# Shaping a nanobody against a bacterial DUF5615 protein

The target is a bacterial protein containing a DUF5615 domain, and the sequence used may cover only that domain. The site is a mostly helical surface that mixes hydrophobic and charged side chains.

Target sequence: MKCLIDNQLPPALARFLTSRGVEAIHVTEVGLAEARDRDIWNYTLEHNYVLVTKDDDFLNISSQSPGGQFVWVRLGNCRAPELLQAFDRVWSATEACLNKGDRVVEIR

Starting nanobody (VHH): QVQLQESGGGLVQAGGSLRLSCAASRSVSDAFGLNWYRQPPGMQRELVATISRLGDTKYADSVKGRFTISRDRARNTVYLQMNSLKPEDTGVYYCNAAYFNEEIDDLDPYWGQGTQVTVSS

Computed backbone of the complex, before any changes:
């Protein structure tokens, strides 16, 4: 699988997922840093990315334009190392859900 | 700043076993990624195995059931046990560790120099 990390999440998360054997890039790496949510979603559909985002707008966007998957991060505002520690705890289970075809996986 | 040193490579016949070691100069418990990669002759480096801080492991399909990644926190060392070796496993094996770097607010990867594994038919 390939992951696209949305702008509300740090680029370090892309590095973390890469260190866990997951292809991952941040929206800043593909010129989407200031893109609208629908454009980001369309990019994920076109290129077969799993979107990783804090933004709940993708619940509605994904239902209107189906066929993709996203991880909905409901962690509060935290610094990059705290975010990485949280992902370290839950990523194996999250990846398993995505591999089973779950359309939305929530991290809280 | 972080040094990784691989050892345990060598020449082995198909069906044999090797155990690779990677000594780290910084605590392996602090790493967000601990990995083994390999580079077969004339090919790009590929991920072989990873172990998370909580001990969750992941393997390339080509090595599942034959290779085991582990670590020893007390010795600050990462291991790769390689069983049922095949000629296709030939290559340079690299240890990789990623640590959070506060100065760049990002993960900073470190690589060992590599150890050669050669599997003869």
């Amino acid at each position: 699988m390939k992951c696209l990390i949305d702008n509300q999440l740090p680029p370090a998360l892309a590095r973390f997922l890469t260190s866990r054997g997951v292809e991952a890039i941040h929206v800043t790496e593909v010129g989407l840093a200031e893109a609208r949510d629908r454009d980001i979603w369309n990019y994920t559909l076109e290129h077969n990315y799993v979107l990783v985002t804090k933004d709940d707008d993708f619940l509605n966007i994904s239902s209107q334009s189906p066929g993709g998957q996203f991880v909905w991060v409901r962690l509060g505002n935290c610094r990059a190392p705290e975010l990485l520690q949280a992902f370290d705890r839950v990523w194996s289970a999250t990846e398993a859900c995505l591999n089973k075809g779950d359309r939305v996986v929530e991290i809280r | 700043q972080v040094q990784l040193q691989e050892s345990g490579g060598g020449l082995v016949q198909a069906g044999g076993s090797l155990r690779l070691s990677c000594a780290a100069s910084r605590s392996v418990s602090d790493a967000f990624g601990l990995n083994w990669y390999r580079q077969p002759p004339g090919m790009q480096r590929e991920l072989v195995a990873t172990i998370s801080r909580l001990g969750d492991t992941k393997y390339a399909d080509s090595v599942k059931g034959r290779f085991t990644i582990s670590r020893d926190r007390a010795r600050n060392t990462v291991y790769l046990q390689m069983n049922s070796l095949k000629p296709e496993d030939t290559g340079v094996y690299y240890c990789n560790a990623a640590y959070f770097n506060e100065e760049i607010d990002d993960l900073d990867p470190y690589w060992g120099q590599g150890t050669q594994v050669t599997v003869s038919s």

Every structure and every effect on binding described here is a computational prediction, not a measurement. Residues are numbered sequentially along each chain, not by an antibody convention. Substitutions are always in the binder, and each mutant is built from and compared with the best design so far, the incumbent.

## 1. Positions 57 and 106

Threonine 57 to isoleucine in CDR2 accompanies aspartate 106 to asparagine in CDR3. Thr57 makes no lasting contact, while Asp106 rests against target Ala12 and Arg15 and forms a salt bridge with the arginine.

Predicted affinity rises, and both substitutions are carried forward. Ile57 also stays clear of the target. Asn106 gives up the salt bridge but keeps the packing, and the backbone of binder Leu107 gains a hydrogen bond to Arg15. Better seating of CDR3 may be responsible, though the two changes are not separated.

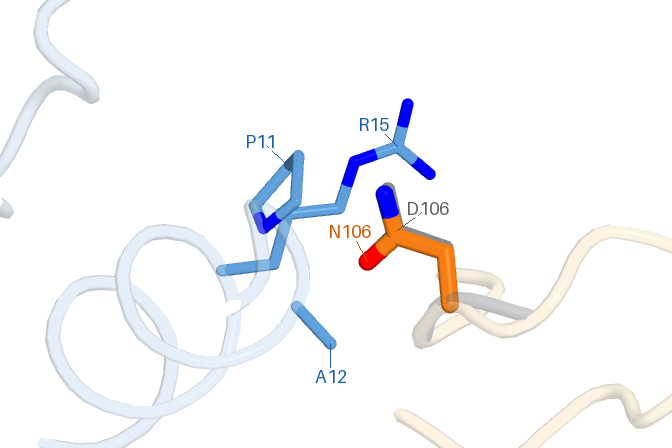
Aspartate 106 to asparagine beside target Pro11, Ala12 and Arg15, with the old side chain gray, the new one orange and target residues blue. Dashes in these pictures mark polar contacts in a single prediction; the discussion ignores those that don't recur across predictions.

## 2. Position 107

The substitution is leucine 107 to isoleucine. Leu107 lies against target Arg15, Phe16 and Leu84, besides making its backbone hydrogen bond.

This mutant is predicted to bind much more weakly. Ile107 keeps the same partners, and binder Phe32 even adds contact with target Asp88, so the contacts do not explain the loss. Perhaps branching closer to the backbone spoils the fit.

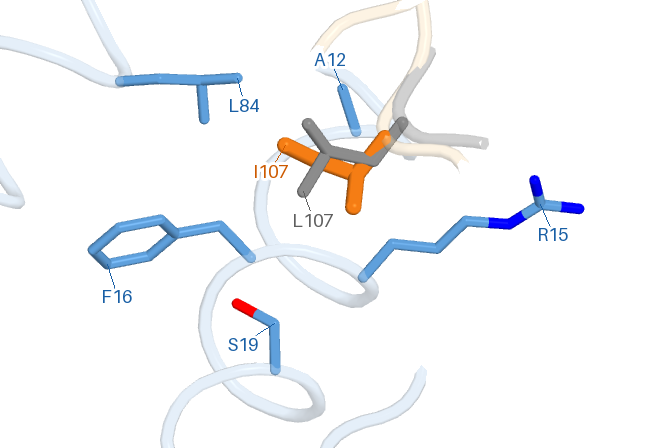
Leucine 107 to isoleucine near target Arg15, Phe16 and Leu84.

## 3. Position 106

Asparagine 106 to valine replaces the amide that lies against target Ala12 and Arg15.

The change is predicted to be strongly deleterious. Val106 makes no persistent contact, and binder Leu107 loses its hydrogen bond to Arg15. A short, branched, nonpolar side chain seems poorly suited to holding the loop against this edge of the site.

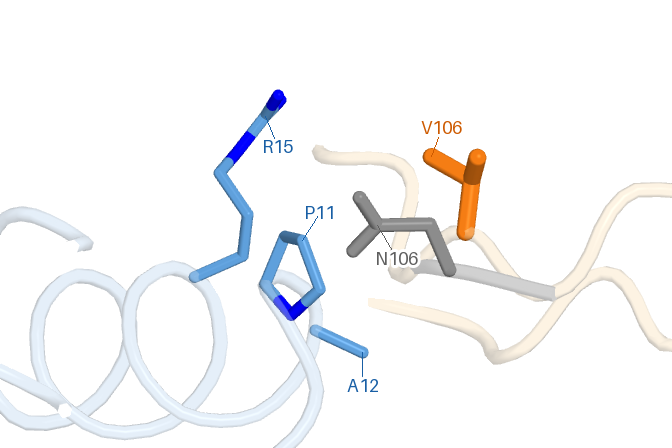
Asparagine 106 to valine beside target Pro11, Ala12 and Arg15.

## 4. Positions 33, 53 and 106

This mutant combines glycine 33 to valine in CDR1, arginine 53 to tyrosine in CDR2 and asparagine 106 to histidine. Gly33 only grazes target Ser19, Arg53 forms a salt bridge with target Asp88, and Asn106 touches target Ala12 and Arg15.

It is predicted to bind more tightly and becomes the incumbent. Val33 nestles against target Phe16, Ser19 and Arg20, plausibly filling space that glycine leaves empty. Tyr53 leans on target Gln85 and hydrogen-bonds to Asp88 through its backbone, while His106 adds target Pro11. Binder Thr50 gains a hydrogen bond to Arg20, and binder Phe32 trades Phe16 for target Pro81. This comparison cannot divide the credit.

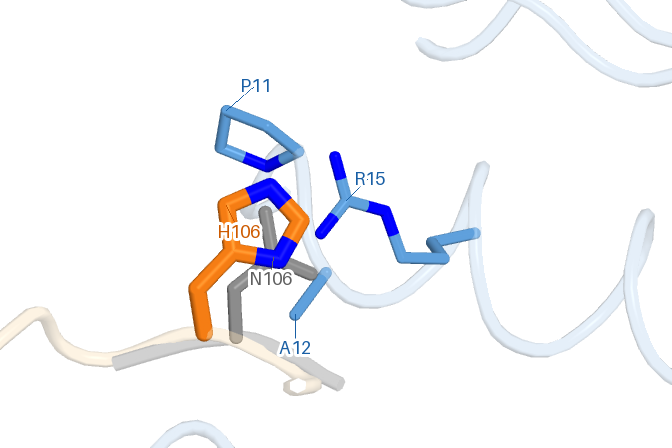
Asparagine 106 to histidine beside target Pro11, Ala12 and Arg15.

## 5. Positions 51 and 109

Isoleucine 51 to glutamate is paired with proline 109 to aspartate. The old residues merely brush target Arg20 and Arg15, respectively.

Predicted affinity falls. Asp109 forms a salt bridge with Arg15, while Glu51 remains marginal. The new ion pair may not repay the loss of proline's rigidity or of an isoleucine that could support the nanobody's own core.

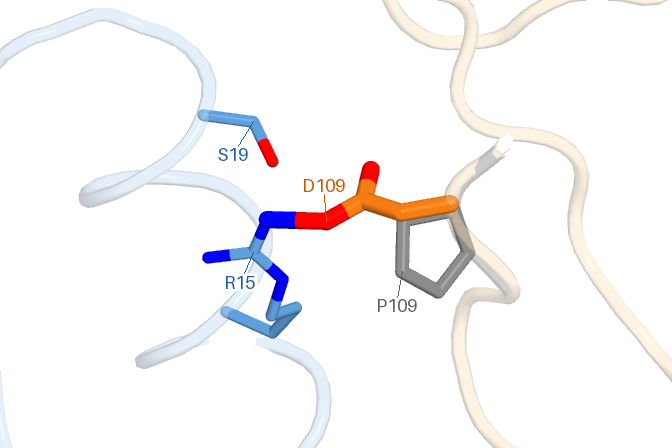
Proline 109 to aspartate near target Arg15 and Ser19.

## 6. Positions 52, 53 and 54

Three neighbors change: serine 52 to tyrosine, tyrosine 53 to phenylalanine and leucine 54 to valine. All hydrogen-bond to target Asp88, the latter two through their backbones. Ser52 also touches target Arg20, Tyr53 target Gln85, and Leu54 target Asp88 and Arg89.

Together they are predicted to be very harmful. No reliable bound structure emerges, so new contacts cannot be read. A large ring in place of the small serine could crowd Asp88, but any of the three may contribute.

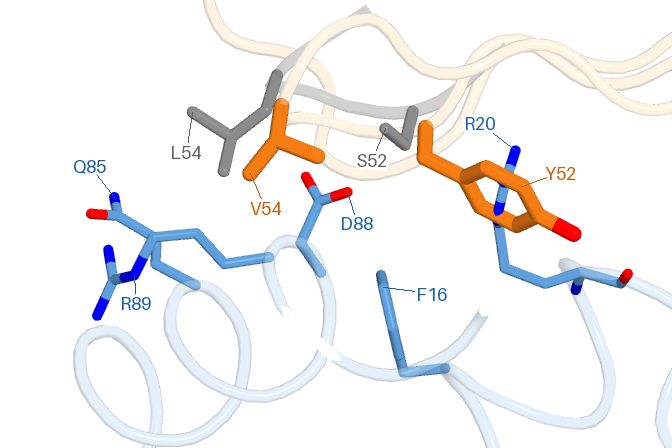
Serine 52 to tyrosine and leucine 54 to valine, overlaid on the incumbent's pose near target Arg20, Asp88 and Arg89.

## 7. Positions 51 and 107

Isoleucine 51 to threonine comes with leucine 107 to valine. Ile51 hardly reaches target Arg20, whereas Leu107 sits against target Arg15, Phe16 and Leu84.

Predicted affinity falls steeply, and the binder's placement becomes uncertain. Valine is shorter than leucine and branches early like isoleucine, so a poor fit at 107 is plausible, although Thr51 may share the blame.

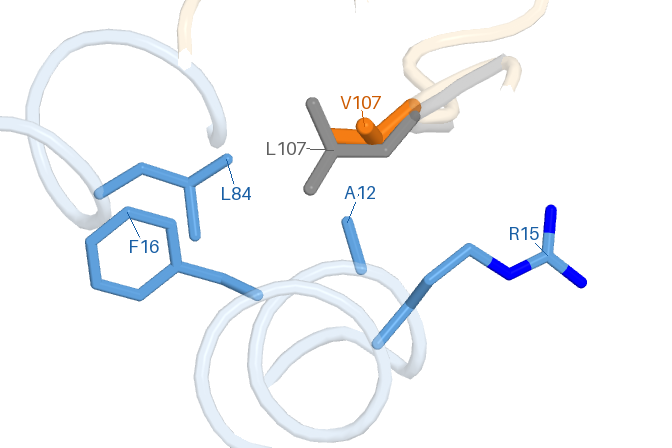
Leucine 107 to valine, overlaid on the incumbent's pose near target Arg15, Phe16 and Leu84.

## 8. Positions 58 and 106

Here lysine 58 to asparagine joins histidine 106 to aspartate. Lys58 hydrogen-bonds to target Ser92, and His106 covers target Pro11, Ala12 and Arg15.

The pair is predicted to be highly deleterious. Asp106 restores the salt bridge with Arg15, but Asn58 loses Ser92 and only skims target Arg20. Binder Thr50 and Ser52 lose their hold on Arg20, while binder Asp56 moves against it. Disturbing CDR2 may cost more than the salt bridge returns.

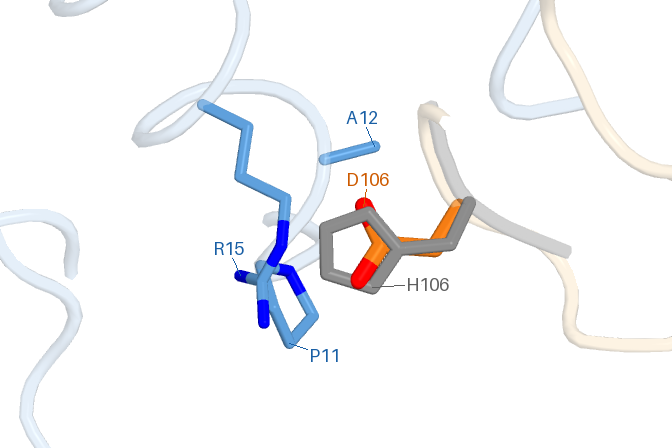
Histidine 106 to aspartate beside target Pro11, Ala12 and Arg15.

## 9. Positions 52 and 53

The substitutions are serine 52 to threonine and tyrosine 53 to lysine. Both old residues hydrogen-bond to target Asp88, with Ser52 also touching target Arg20 and Tyr53 touching target Gln85.

The combination is predicted to be roughly neutral, and the incumbent stays. Packing shifts and CDR2 loses hydrogen bonds to Arg20, but both bonds to Asp88 survive. That may explain the tolerance: threonine retains a hydroxyl, and position 53 bonds through its backbone.

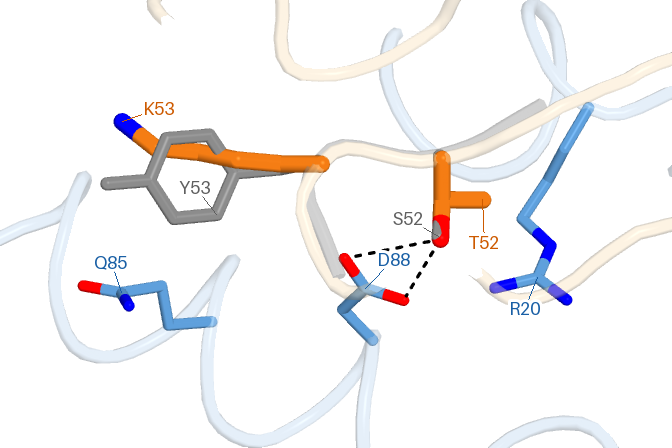
Serine 52 to threonine and tyrosine 53 to lysine near target Arg20, Gln85 and Asp88.

## 10. Positions 32, 52 and 54

Phenylalanine 32 to tyrosine, serine 52 to threonine and leucine 54 to arginine arrive together. Phe32 contacts target Pro81, Leu84 and Gln85, Ser52 bonds to target Asp88, and Leu54 rests on Asp88 and target Arg89.

Much weaker binding is predicted, with no dependable pose. Since Thr52 is tolerated in mutant 9, suspicion falls on the others. Tyr32 could push a hydroxyl into a largely nonpolar contact, and Arg54 could repel Arg89.

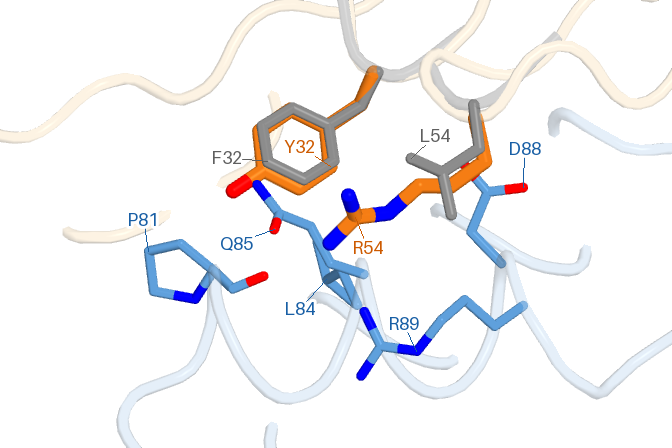
Phenylalanine 32 to tyrosine and leucine 54 to arginine, overlaid on the incumbent's pose near target Pro81, Leu84 and Arg89.

## 11. Positions 51 and 58

This mutant carries isoleucine 51 to aspartate and lysine 58 to aspartate. Ile51 lies at the fringe of target Arg20, and Lys58 bonds to target Ser92.

Predicted affinity falls sharply, and the complex cannot be modelled with confidence. Asp58 would put negative charge near target Glu95, lysine's partner in the starting design, while Asp51 may unsettle the binder itself.

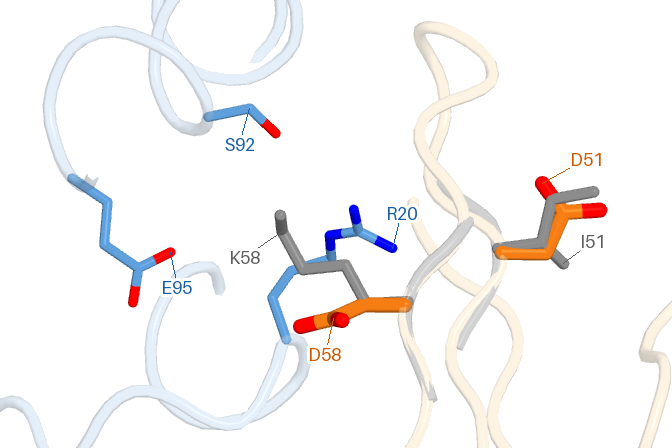
Isoleucine 51 to aspartate and lysine 58 to aspartate, overlaid on the incumbent's pose near target Arg20, Ser92 and Glu95.

## 12. Positions 35, 53 and 100

The changes are asparagine 35 to tryptophan, tyrosine 53 to histidine and phenylalanine 100 to valine. Asn35 bonds to the backbone of target Ser19, Tyr53 meets target Gln85 and Asp88, and Phe100 covers target Ala80, Pro81 and Leu84.

The set is predicted to be severely harmful, leaving no trustworthy pose. Tryptophan may be too large for the space beside Ser19, and valine too small to cover the hydrophobic patch, but neither is tested alone.

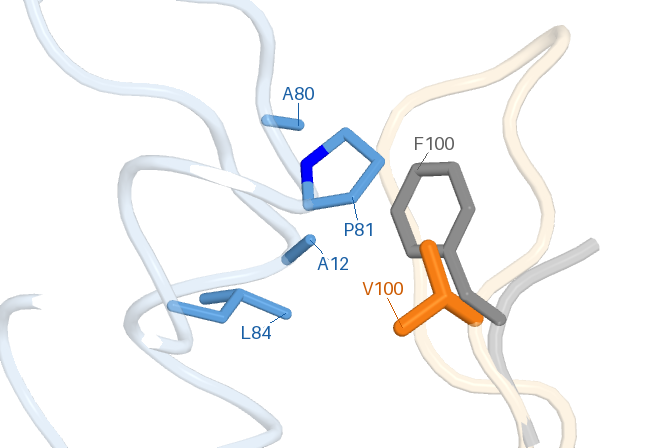
Phenylalanine 100 to valine, overlaid on the incumbent's pose near target Ala80, Pro81 and Leu84.

## 13. Position 50

Threonine 50 to tyrosine alters a residue that both touches and hydrogen-bonds to target Arg20.

The mutant is predicted to bind far more weakly. Tyr50 keeps both interactions, but its neighbors suffer: binder Val33 and Ser52 lose Arg20, binder Asn35 loses its bond to target Ser19, and binder Asp56 sits near the like-charged target Asp88. The ring probably wedges a close-fitting region apart.

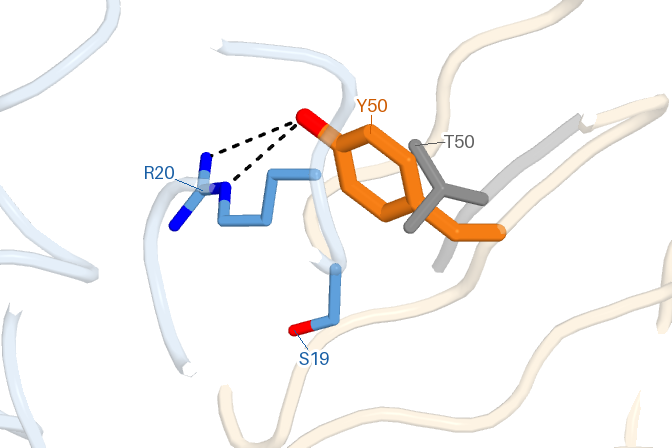
Threonine 50 to tyrosine beside target Ser19 and Arg20.

## 14. Positions 32 and 53

Phenylalanine 32 to tyrosine is combined with tyrosine 53 to glutamate. Phe32 lies on target Pro81, Leu84 and Gln85, and Tyr53 engages Gln85 and target Asp88.

Predicted affinity falls a long way, with no convincing binding arrangement. Glu53 could repel Asp88. Tyr32 also appears in mutant 10, which adds to the doubt about its hydroxyl without isolating it.

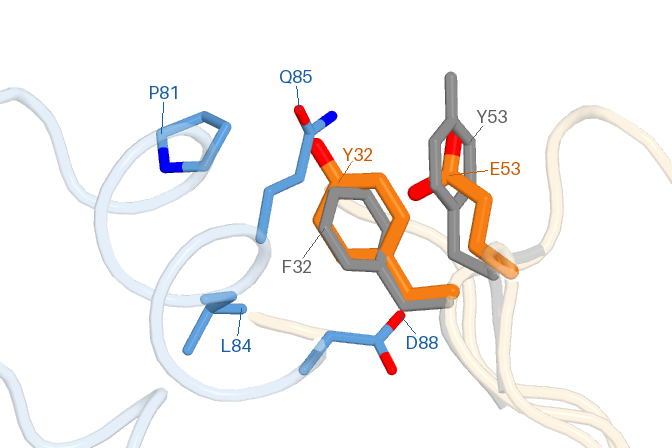
Phenylalanine 32 to tyrosine and tyrosine 53 to glutamate, overlaid on the incumbent's pose near target Pro81, Leu84, Gln85 and Asp88.

## 15. Positions 105 and 107

Aspartate 105 to valine accompanies leucine 107 to tyrosine. Asp105 just grazes target Ala12 and Ala80, while Leu107 fits against target Arg15, Phe16 and Leu84.

These are predicted to be strongly deleterious, and the pose is unresolved. Tyrosine may overfill a space that suits leucine's shape, though Val105 could also distort the loop.

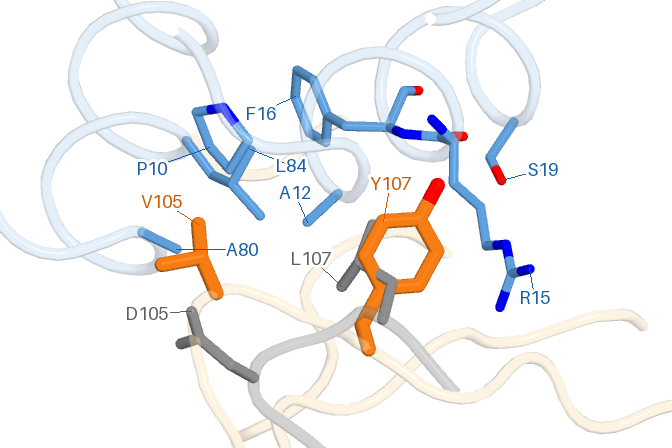
Aspartate 105 to valine and leucine 107 to tyrosine, overlaid on the incumbent's pose near target Ala12, Arg15, Phe16 and Leu84.

## 16. Position 106

Histidine 106 to asparagine reverses one substitution from mutant 4. His106 touches target Pro11, Ala12 and Arg15.

The reversal is predicted to be beneficial, and it is kept. Asn106 retains Ala12 and Arg15 but drops Pro11, so added contact does not explain the gain. A compact amide may simply sit more comfortably here. The result also implies that mutant 4 owes its advantage to Val33, Tyr53 or both.

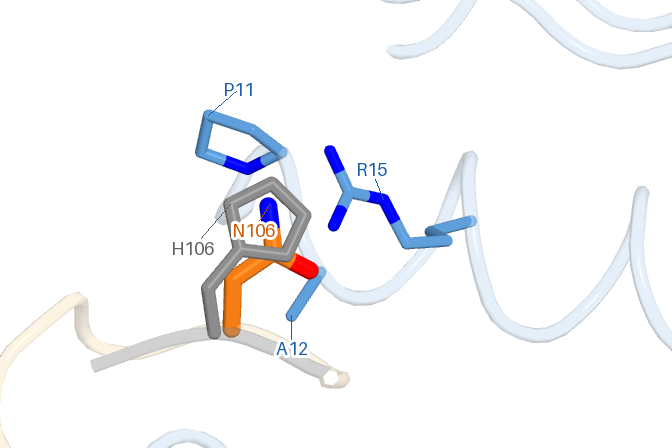
Histidine 106 to asparagine beside target Pro11, Ala12 and Arg15.

## What the target wants from a binder

Mutant 16 is the best design overall and is predicted to bind far more tightly than the start. It differs by Val33, Tyr53, Ile57 and Asn106.

Final sequence: QVQLQESGGGLVQAGGSLRLSCAASRSVSDAFVLNWYRQPPGMQRELVATISYLGDIKYADSVKGRFTISRDRARNTVYLQMNSLKPEDTGVYYCNAAYFNEEIDNLDPYWGQGTQVTVSS

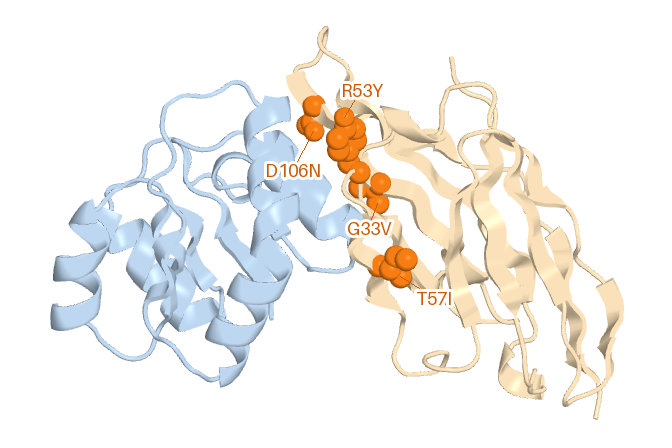
The final complex, with the target pale blue, the binder pale orange and side chains that differ from the start as orange spheres.

The predictions favor close-fitting hydrophobic side chains over target Phe16, Pro81 and Leu84, supplied by binder Phe32, Val33, Phe100 and Leu107. Leucine 107 appears especially particular, since even its isomer fares badly. Beside it, position 106 does best with a compact, neutral asparagine.

Around target Ser19, Arg20 and Asp88, the predictions favor small polar residues: binder Asn35, Thr50 and Ser52, with threonine apparently tolerated at 52. Binder Tyr53 and Leu54 hold Asp88 through their backbones, and 53 seems to allow some variety. In the final model, binder Asp56, Lys58 and Glu102 pair with target Arg20, Glu95 and Arg79, respectively.

The predictions argue against bulk at 50 and early branching at 106 or 107. Less certainly, because the evidence comes from combined substitutions, they disfavor rings at 35 or 52, tyrosine at 32, polar residues at 51, and charges that match nearby target charges. An extra salt bridge to target Arg15 never accompanies a predicted gain, so preserving the fit of neighboring residues looks more valuable than adding an ion pair.